# Reading the interface between an antibody Fv and a FixJ family response regulator

The target is a FixJ family two-component response regulator from Burkholderiaceae, possibly a single domain of it: MVWFTLVVDDDAAVRTAIAGLLNSLGWDVRLFASGSEVLRSNIISDAACLITDVRMPDVTGVELHDRIVRQGNAVPTIFITAFPTPDLRATLKKDGVVAIFEKPVDANELADCIDQILGKP

The starting Fv, with its heavy and light variable domains: VH: QITLKESGPTLVKPTQTLTLTCTFSGFSLATLSGIASWIRQPPGKALEWLASILAENYKTNNPSLKSRLTVTKDTSKNQVVLTMTNMDPVDTATYYCARAGGNRYRRGVFDIWGQGTLVTVSS VL: DIQMTQSPSSLSTSVGDRVTITCRASQDIRSYLAWYQQKPGKAPKLLIYAASNLQSGVASRFSGSGSGTDFTFTISSLQPEDVATYFCQQARLVPLTFGQGTKLEIK

Numbering runs sequentially along each chain rather than following an antibody scheme. Binder residues are always marked heavy or light, and all others belong to the target.

The site combines several target loops with neighboring helices. In CDR-H3, heavy Arg104 and heavy Arg107 lie against target Trp3, while CDR-H2 covers the surface around Pro76, Val98 and Ile117. The light chain meets a polar patch of Asn42, Ser45 and Asp46, as well as the loop at Gly72 and Asn73. All structures here are models, and every effect on binding is a computed estimate that no experiment has checked.

## Round 1: heavy Y58N + heavy Y105N

The calculation strongly disfavors this pair. Heavy Tyr58 in CDR-H2 rests on target Pro76, Gly96 and Val98 and hydrogen-bonds to the Ala74 backbone, whereas heavy Tyr105 in CDR-H3 only grazes Met1. The variant cannot be placed reliably on the target. Asparagine is probably too short to replace the ring at heavy position 58, although the substitutions are not tested separately.

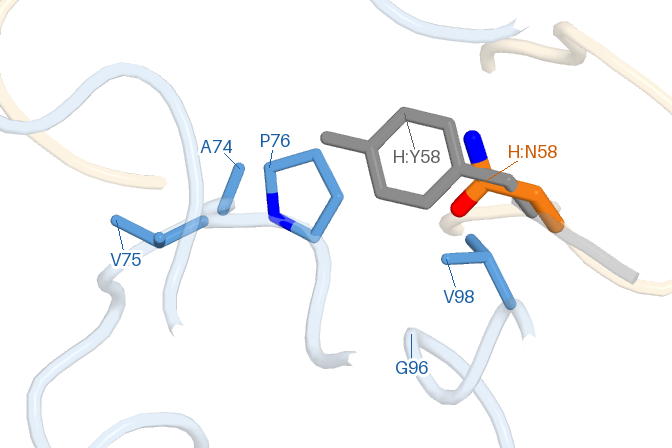
Heavy Y58N, laid onto the earlier design's pose near target Ala74, Pro76 and Val98, with the old side chain gray, the new one orange and target residues blue. Dashes in these pictures mark polar contacts in a single prediction; the text counts only contacts that most of the models share.

## Round 2: light R30S

This substitution is disfavored. Light Arg30 in CDR-L1 forms a salt bridge with target Asp46 and hydrogen-bonds to the side chain and backbone of Asn42. Serine keeps no stable contact, and heavy Arg107 also loses its bond to the Ala47 backbone. A short, neutral side chain seems to lack the reach and charge that suit this patch.

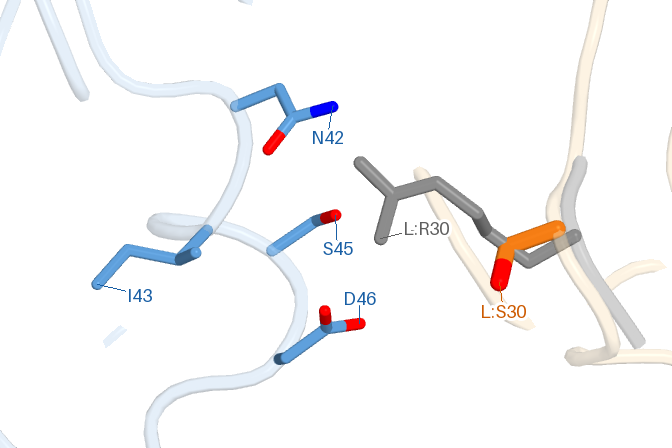
Light R30S beside target Asn42, Ser45 and Asp46.

## Round 3: heavy L54V + light R92Q

Together these are strongly disfavored. Heavy Leu54 in CDR-H2 leans on target Ile117, and light Arg92 in CDR-L3 sits against Ser45 and hydrogen-bonds to it. Both replacements are shorter, and glutamine also removes a charge. With no trustworthy model of the new complex, either could be responsible.

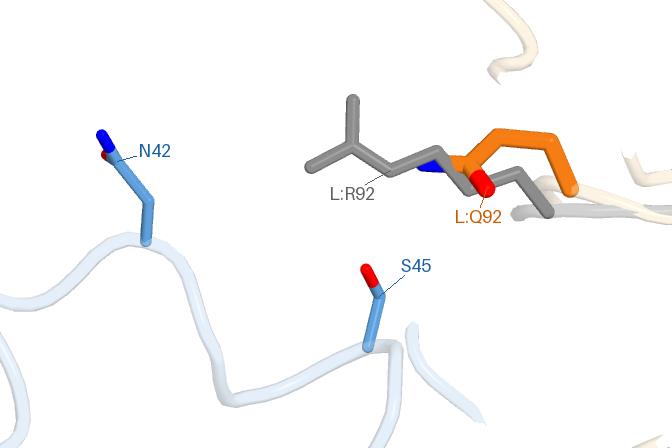
Light R92Q with target Asn42 and Ser45.

## Round 4: heavy N61H

Histidine is favored by the calculation, and this variant becomes the best design so far. Heavy Asn61 in CDR-H2 hardly reaches target Asp95, but heavy His61 hydrogen-bonds to it. The imidazole plausibly carries a donor closer to this acidic loop residue.

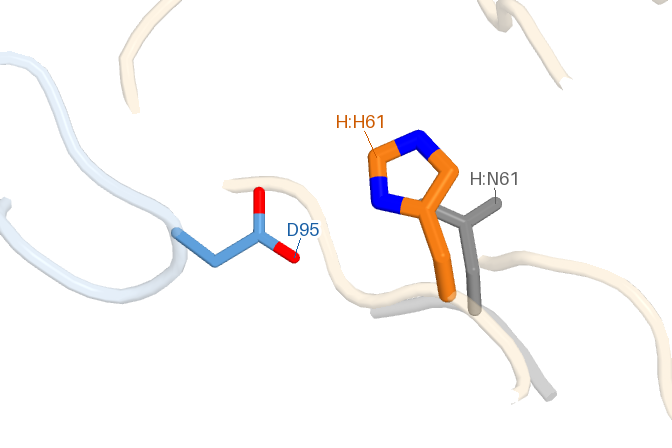
Heavy N61H next to target Asp95.

## Round 5: heavy R107Y

Against the best design so far, tyrosine is heavily disfavored. Heavy Arg107 packs among target Trp3, Ala48 and Pro76 while hydrogen-bonding to the backbone of Ala47 and Ala48. Tyrosine exchanges all this for a bond to the Ala74 backbone.

Elsewhere, heavy Asn103 gains contact with Trp3 and heavy Tyr105 with Met1, while heavy Leu54 leaves Ile117. The rigid ring apparently cannot follow arginine's path, and the new contacts do not compensate.

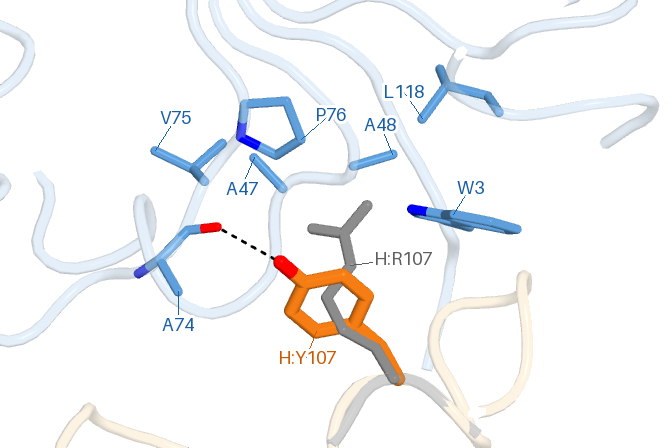
Heavy R107Y among target Trp3, Ala48, Ala74 and Pro76.

## Round 6: heavy G102N + heavy G108W

The calculation favors these CDR-H3 substitutions, and both are carried forward with heavy His61. Heavy Gly102 only brushes target Trp3, and heavy Gly108 has no persistent partner. Now heavy Asn102 hydrogen-bonds to the Ile117 backbone, and heavy Trp108 lies against Ala74, as does light Val94. The added side chains probably fill unused space, though their separate contributions are unknown.

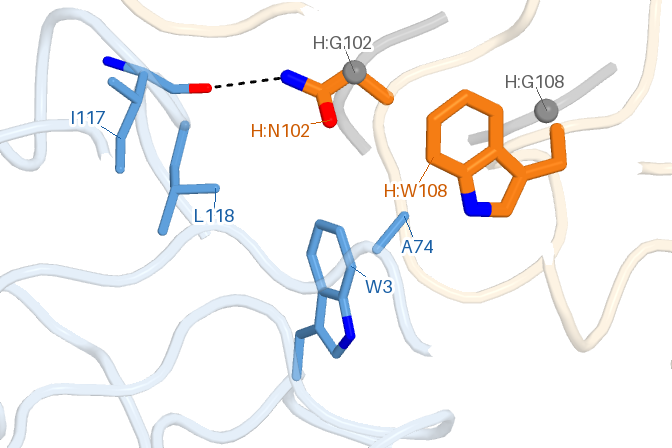
Heavy G102N + heavy G108W with target Trp3, Ala74 and Ile117.

## Round 7: heavy R104T + light R92D

This combination is disfavored by a wide margin. In the best design so far, heavy Arg104 stretches across target Met1, Trp3 and Phe4, and light Arg92 hydrogen-bonds to Asn42 and Ser45. No dependable arrangement emerges for the variant. Threonine may cover too little of the target's N-terminus, and aspartate may be repelled by nearby Asp46, but neither effect is isolated.

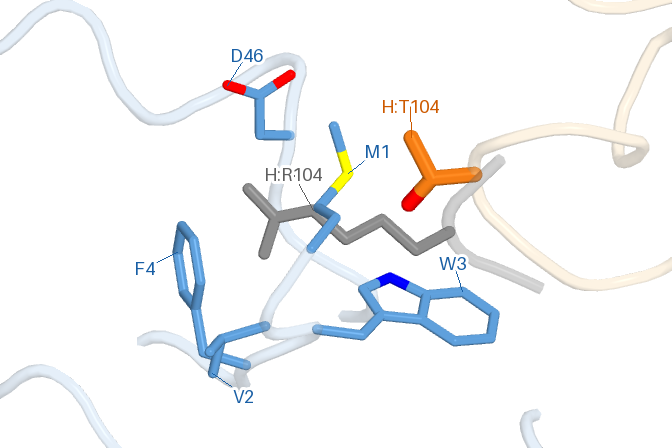
Heavy R104T beside target Met1, Trp3 and Phe4.

## Round 8: heavy R107M

Methionine is disfavored by the calculation. It preserves the packing of heavy Arg107 against target Trp3 and Pro76 but loses Ala48, including the backbone hydrogen bond. The bonds from heavy Asn102 to Ile117 and from light Arg92 to Asn42 also disappear. A flexible nonpolar chain seems able to imitate arginine's stem, but not its hydrogen-bonding tip.

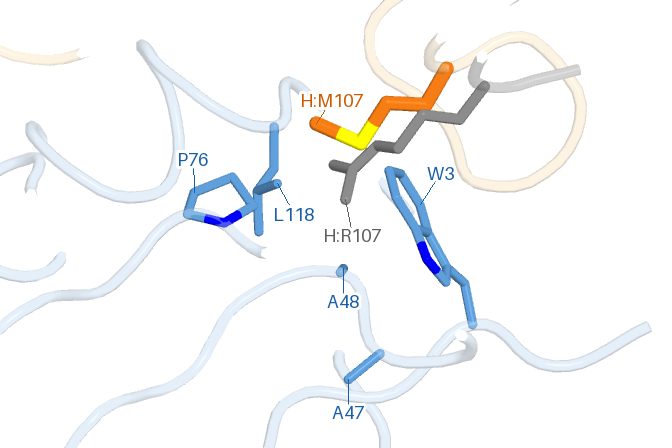
Heavy R107M with target Trp3, Ala48 and Pro76.

## Round 9: heavy R107V + light R92T

The calculation sharply disfavors the pair. It removes both the heavy arginine lodged among target Trp3, Ala48 and Pro76 and the light arginine bonded to Asn42 and Ser45. Short, branched side chains probably cannot span those distances, but the variant's placement is too uncertain to read new contacts from it.

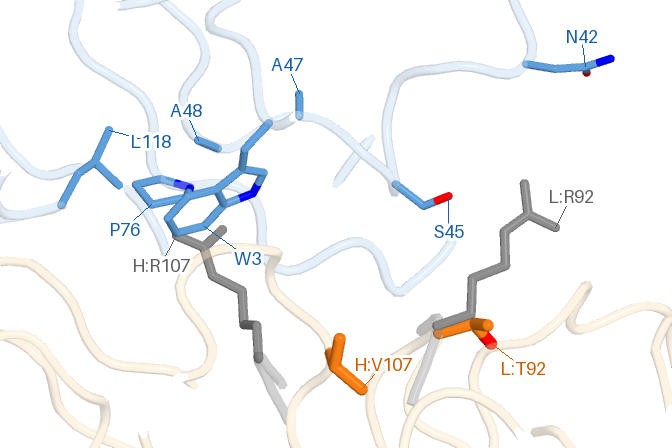
Heavy R107V + light R92T with target Trp3, Asn42, Ser45 and Ala48.

## Round 10: heavy L32Q + heavy L54F

This pair is neither favored nor disfavored, so it is not kept. In CDR-H1, glutamine gives up the contact of heavy Leu32 with target Gln116, and heavy Phe54 only skims Ile117, where leucine packs. Heavy Asn102 shifts its bond from the backbone of Ile117 to that of Leu118, and light Arg92 stops packing against Ser45. Either the leucine contacts matter little or the rearrangement offsets their loss.

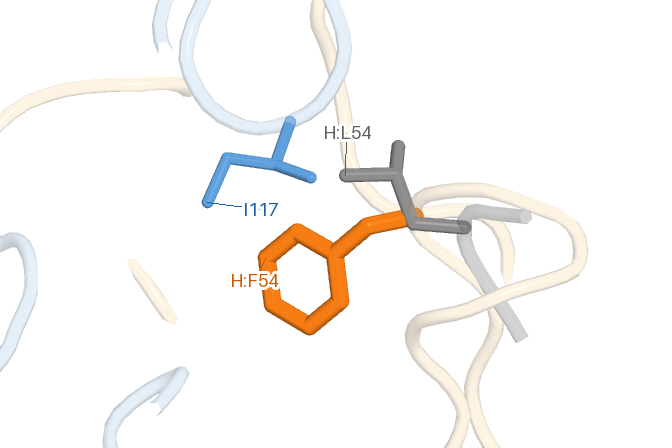
Heavy L54F next to target Ile117.

## Round 11: heavy R107L

Leucine is strongly disfavored. Of arginine's contacts with target Trp3, Ala48 and Pro76, only a glancing touch on Trp3 survives. Alongside methionine and tyrosine, this suggests that hydrophobic bulk is insufficient: the site appears to suit a long, flexible chain ending in hydrogen-bond donors.

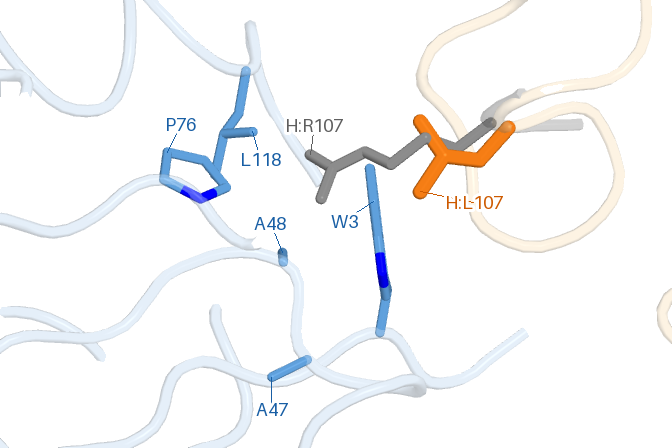
Heavy R107L among target Trp3, Ala48 and Pro76.

## Round 12: heavy E56L + heavy N102R

These substitutions are favored by the calculation, and both join the best design so far. Heavy Glu56 in CDR-H2 has no lasting contact, whereas leucine nestles against target Val98, Cys113, Gln116 and Ile117. Heavy Arg102 trades asparagine's bond to Ile117 for bonds to the backbone of Asp115 and Gln116, and lies along Leu118.

Heavy Ala55 also gains contact with Gln116. In exchange, heavy Leu54 leaves Ile117, heavy Asn57 loses its bond to Val98, and light Arg92 its bond to Asn42. Leucine plausibly suits the largely nonpolar patch and arginine the carbonyls at the helix end, but the gain belongs to the pair.

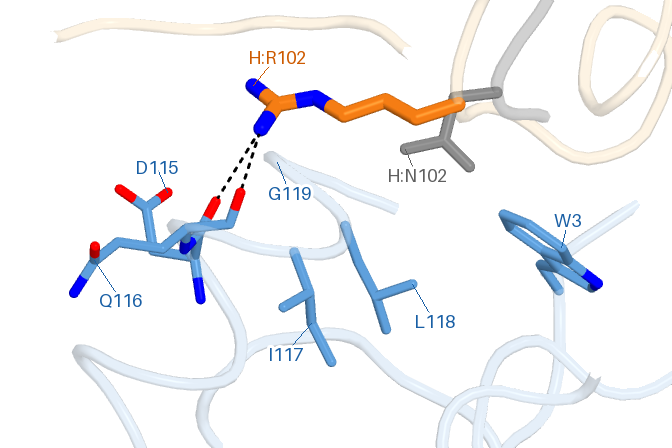
Heavy N102R beside target Asp115, Gln116, Ile117 and Leu118.

## Round 13: heavy Y58L + light L93I

The calculation heavily disfavors this variant. Beforehand, heavy Tyr58 bridges target Ala74, Pro76, Gly96 and Val98, and light Leu93 in CDR-L3 rests on Gly72 and Asn73. Afterward, the models offer no convincing complex. Loss of the tyrosine ring and hydroxyl would fit round 1 too, although isoleucine's different branching may contribute.

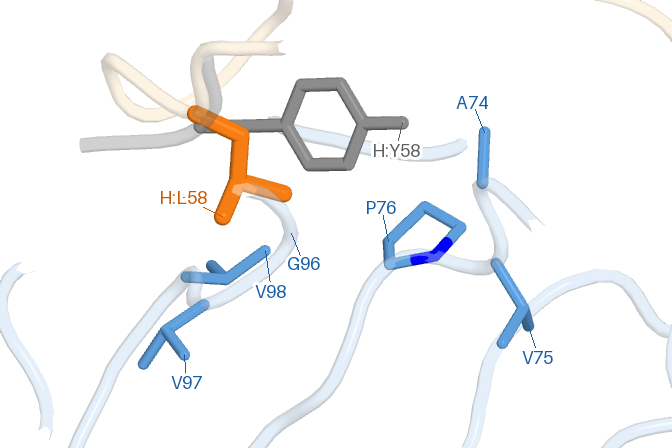
Heavy Y58L, laid onto the earlier design's pose, with target Ala74, Pro76, Gly96 and Val98.

## Round 14: heavy R102K

The calculation has no clear preference, and arginine stays. Lysine loses the bonds to the target backbone at Asp115 and Gln116 and merely grazes Trp3 and Leu118. Meanwhile, heavy Leu54 regains Ile117 and heavy Asn57 its bond to the Val98 backbone. These recoveries may balance the loss, or the arginine's bonds may add little.

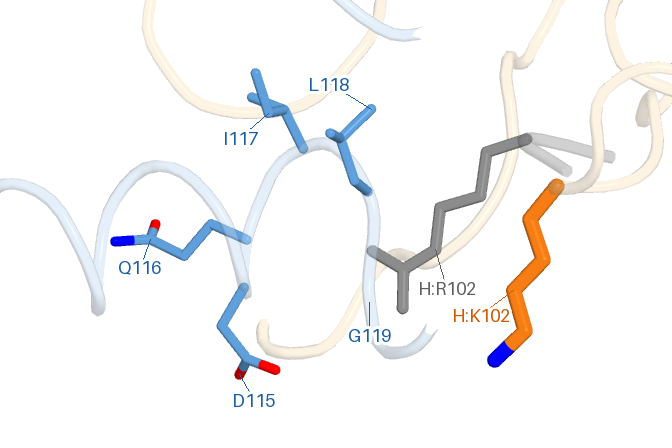
Heavy R102K with target Asp115, Gln116 and Leu118.

## The design with heavy E56L + N61H + G102R + G108W

The best design overall comes from round 12: VH: QITLKESGPTLVKPTQTLTLTCTFSGFSLATLSGIASWIRQPPGKALEWLASILALNYKTHNPSLKSRLTVTKDTSKNQVVLTMTNMDPVDTATYYCARAGRNRYRRWVFDIWGQGTLVTVSS VL: DIQMTQSPSSLSTSVGDRVTITCRASQDIRSYLAWYQQKPGKAPKLLIYAASNLQSGVASRFSGSGSGTDFTFTISSLQPEDVATYFCQQARLVPLTFGQGTKLEIK

It is strongly favored over the start, and its interface is predicted with confidence. In this model, heavy Lys59 makes a backbone hydrogen bond with target Gly96, and heavy Lys66 in the framework forms a salt bridge with Asp95.

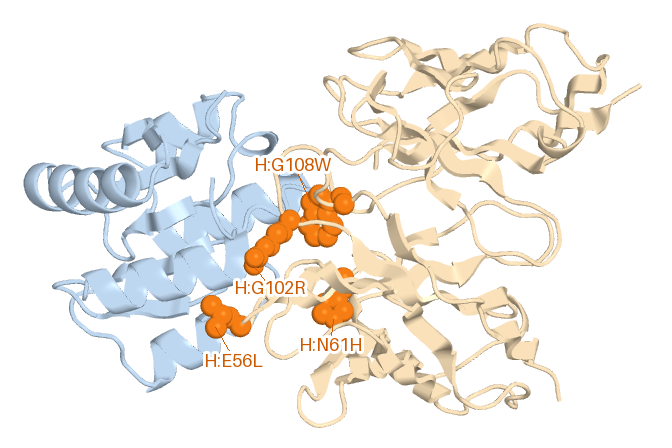
The whole final complex, with the target pale blue, the binder pale orange and side chains that differ from the start as orange spheres.

## What this target wants from a binder

The predictions most clearly favor arginine at heavy 107, reaching past target Trp3 to the Ala48 backbone, arginine at light 30 facing Asp46, and histidine at heavy 61 facing Asp95. Each preference rests on substitutions made alone.

Paired substitutions give less direct support for keeping heavy Tyr58 over Pro76, heavy Arg104 on Trp3 and light Arg92 at Ser45. They also point to nonpolar side chains at heavy 56 and 108, with leucine against the C-terminal helix and tryptophan against Ala74. Heavy 102 accepts either arginine or lysine.

For predicted binding, the changes to avoid are shortening the light-chain arginines at the polar patch, removing the ring at heavy 58, and placing a nonpolar or aromatic residue at heavy 107.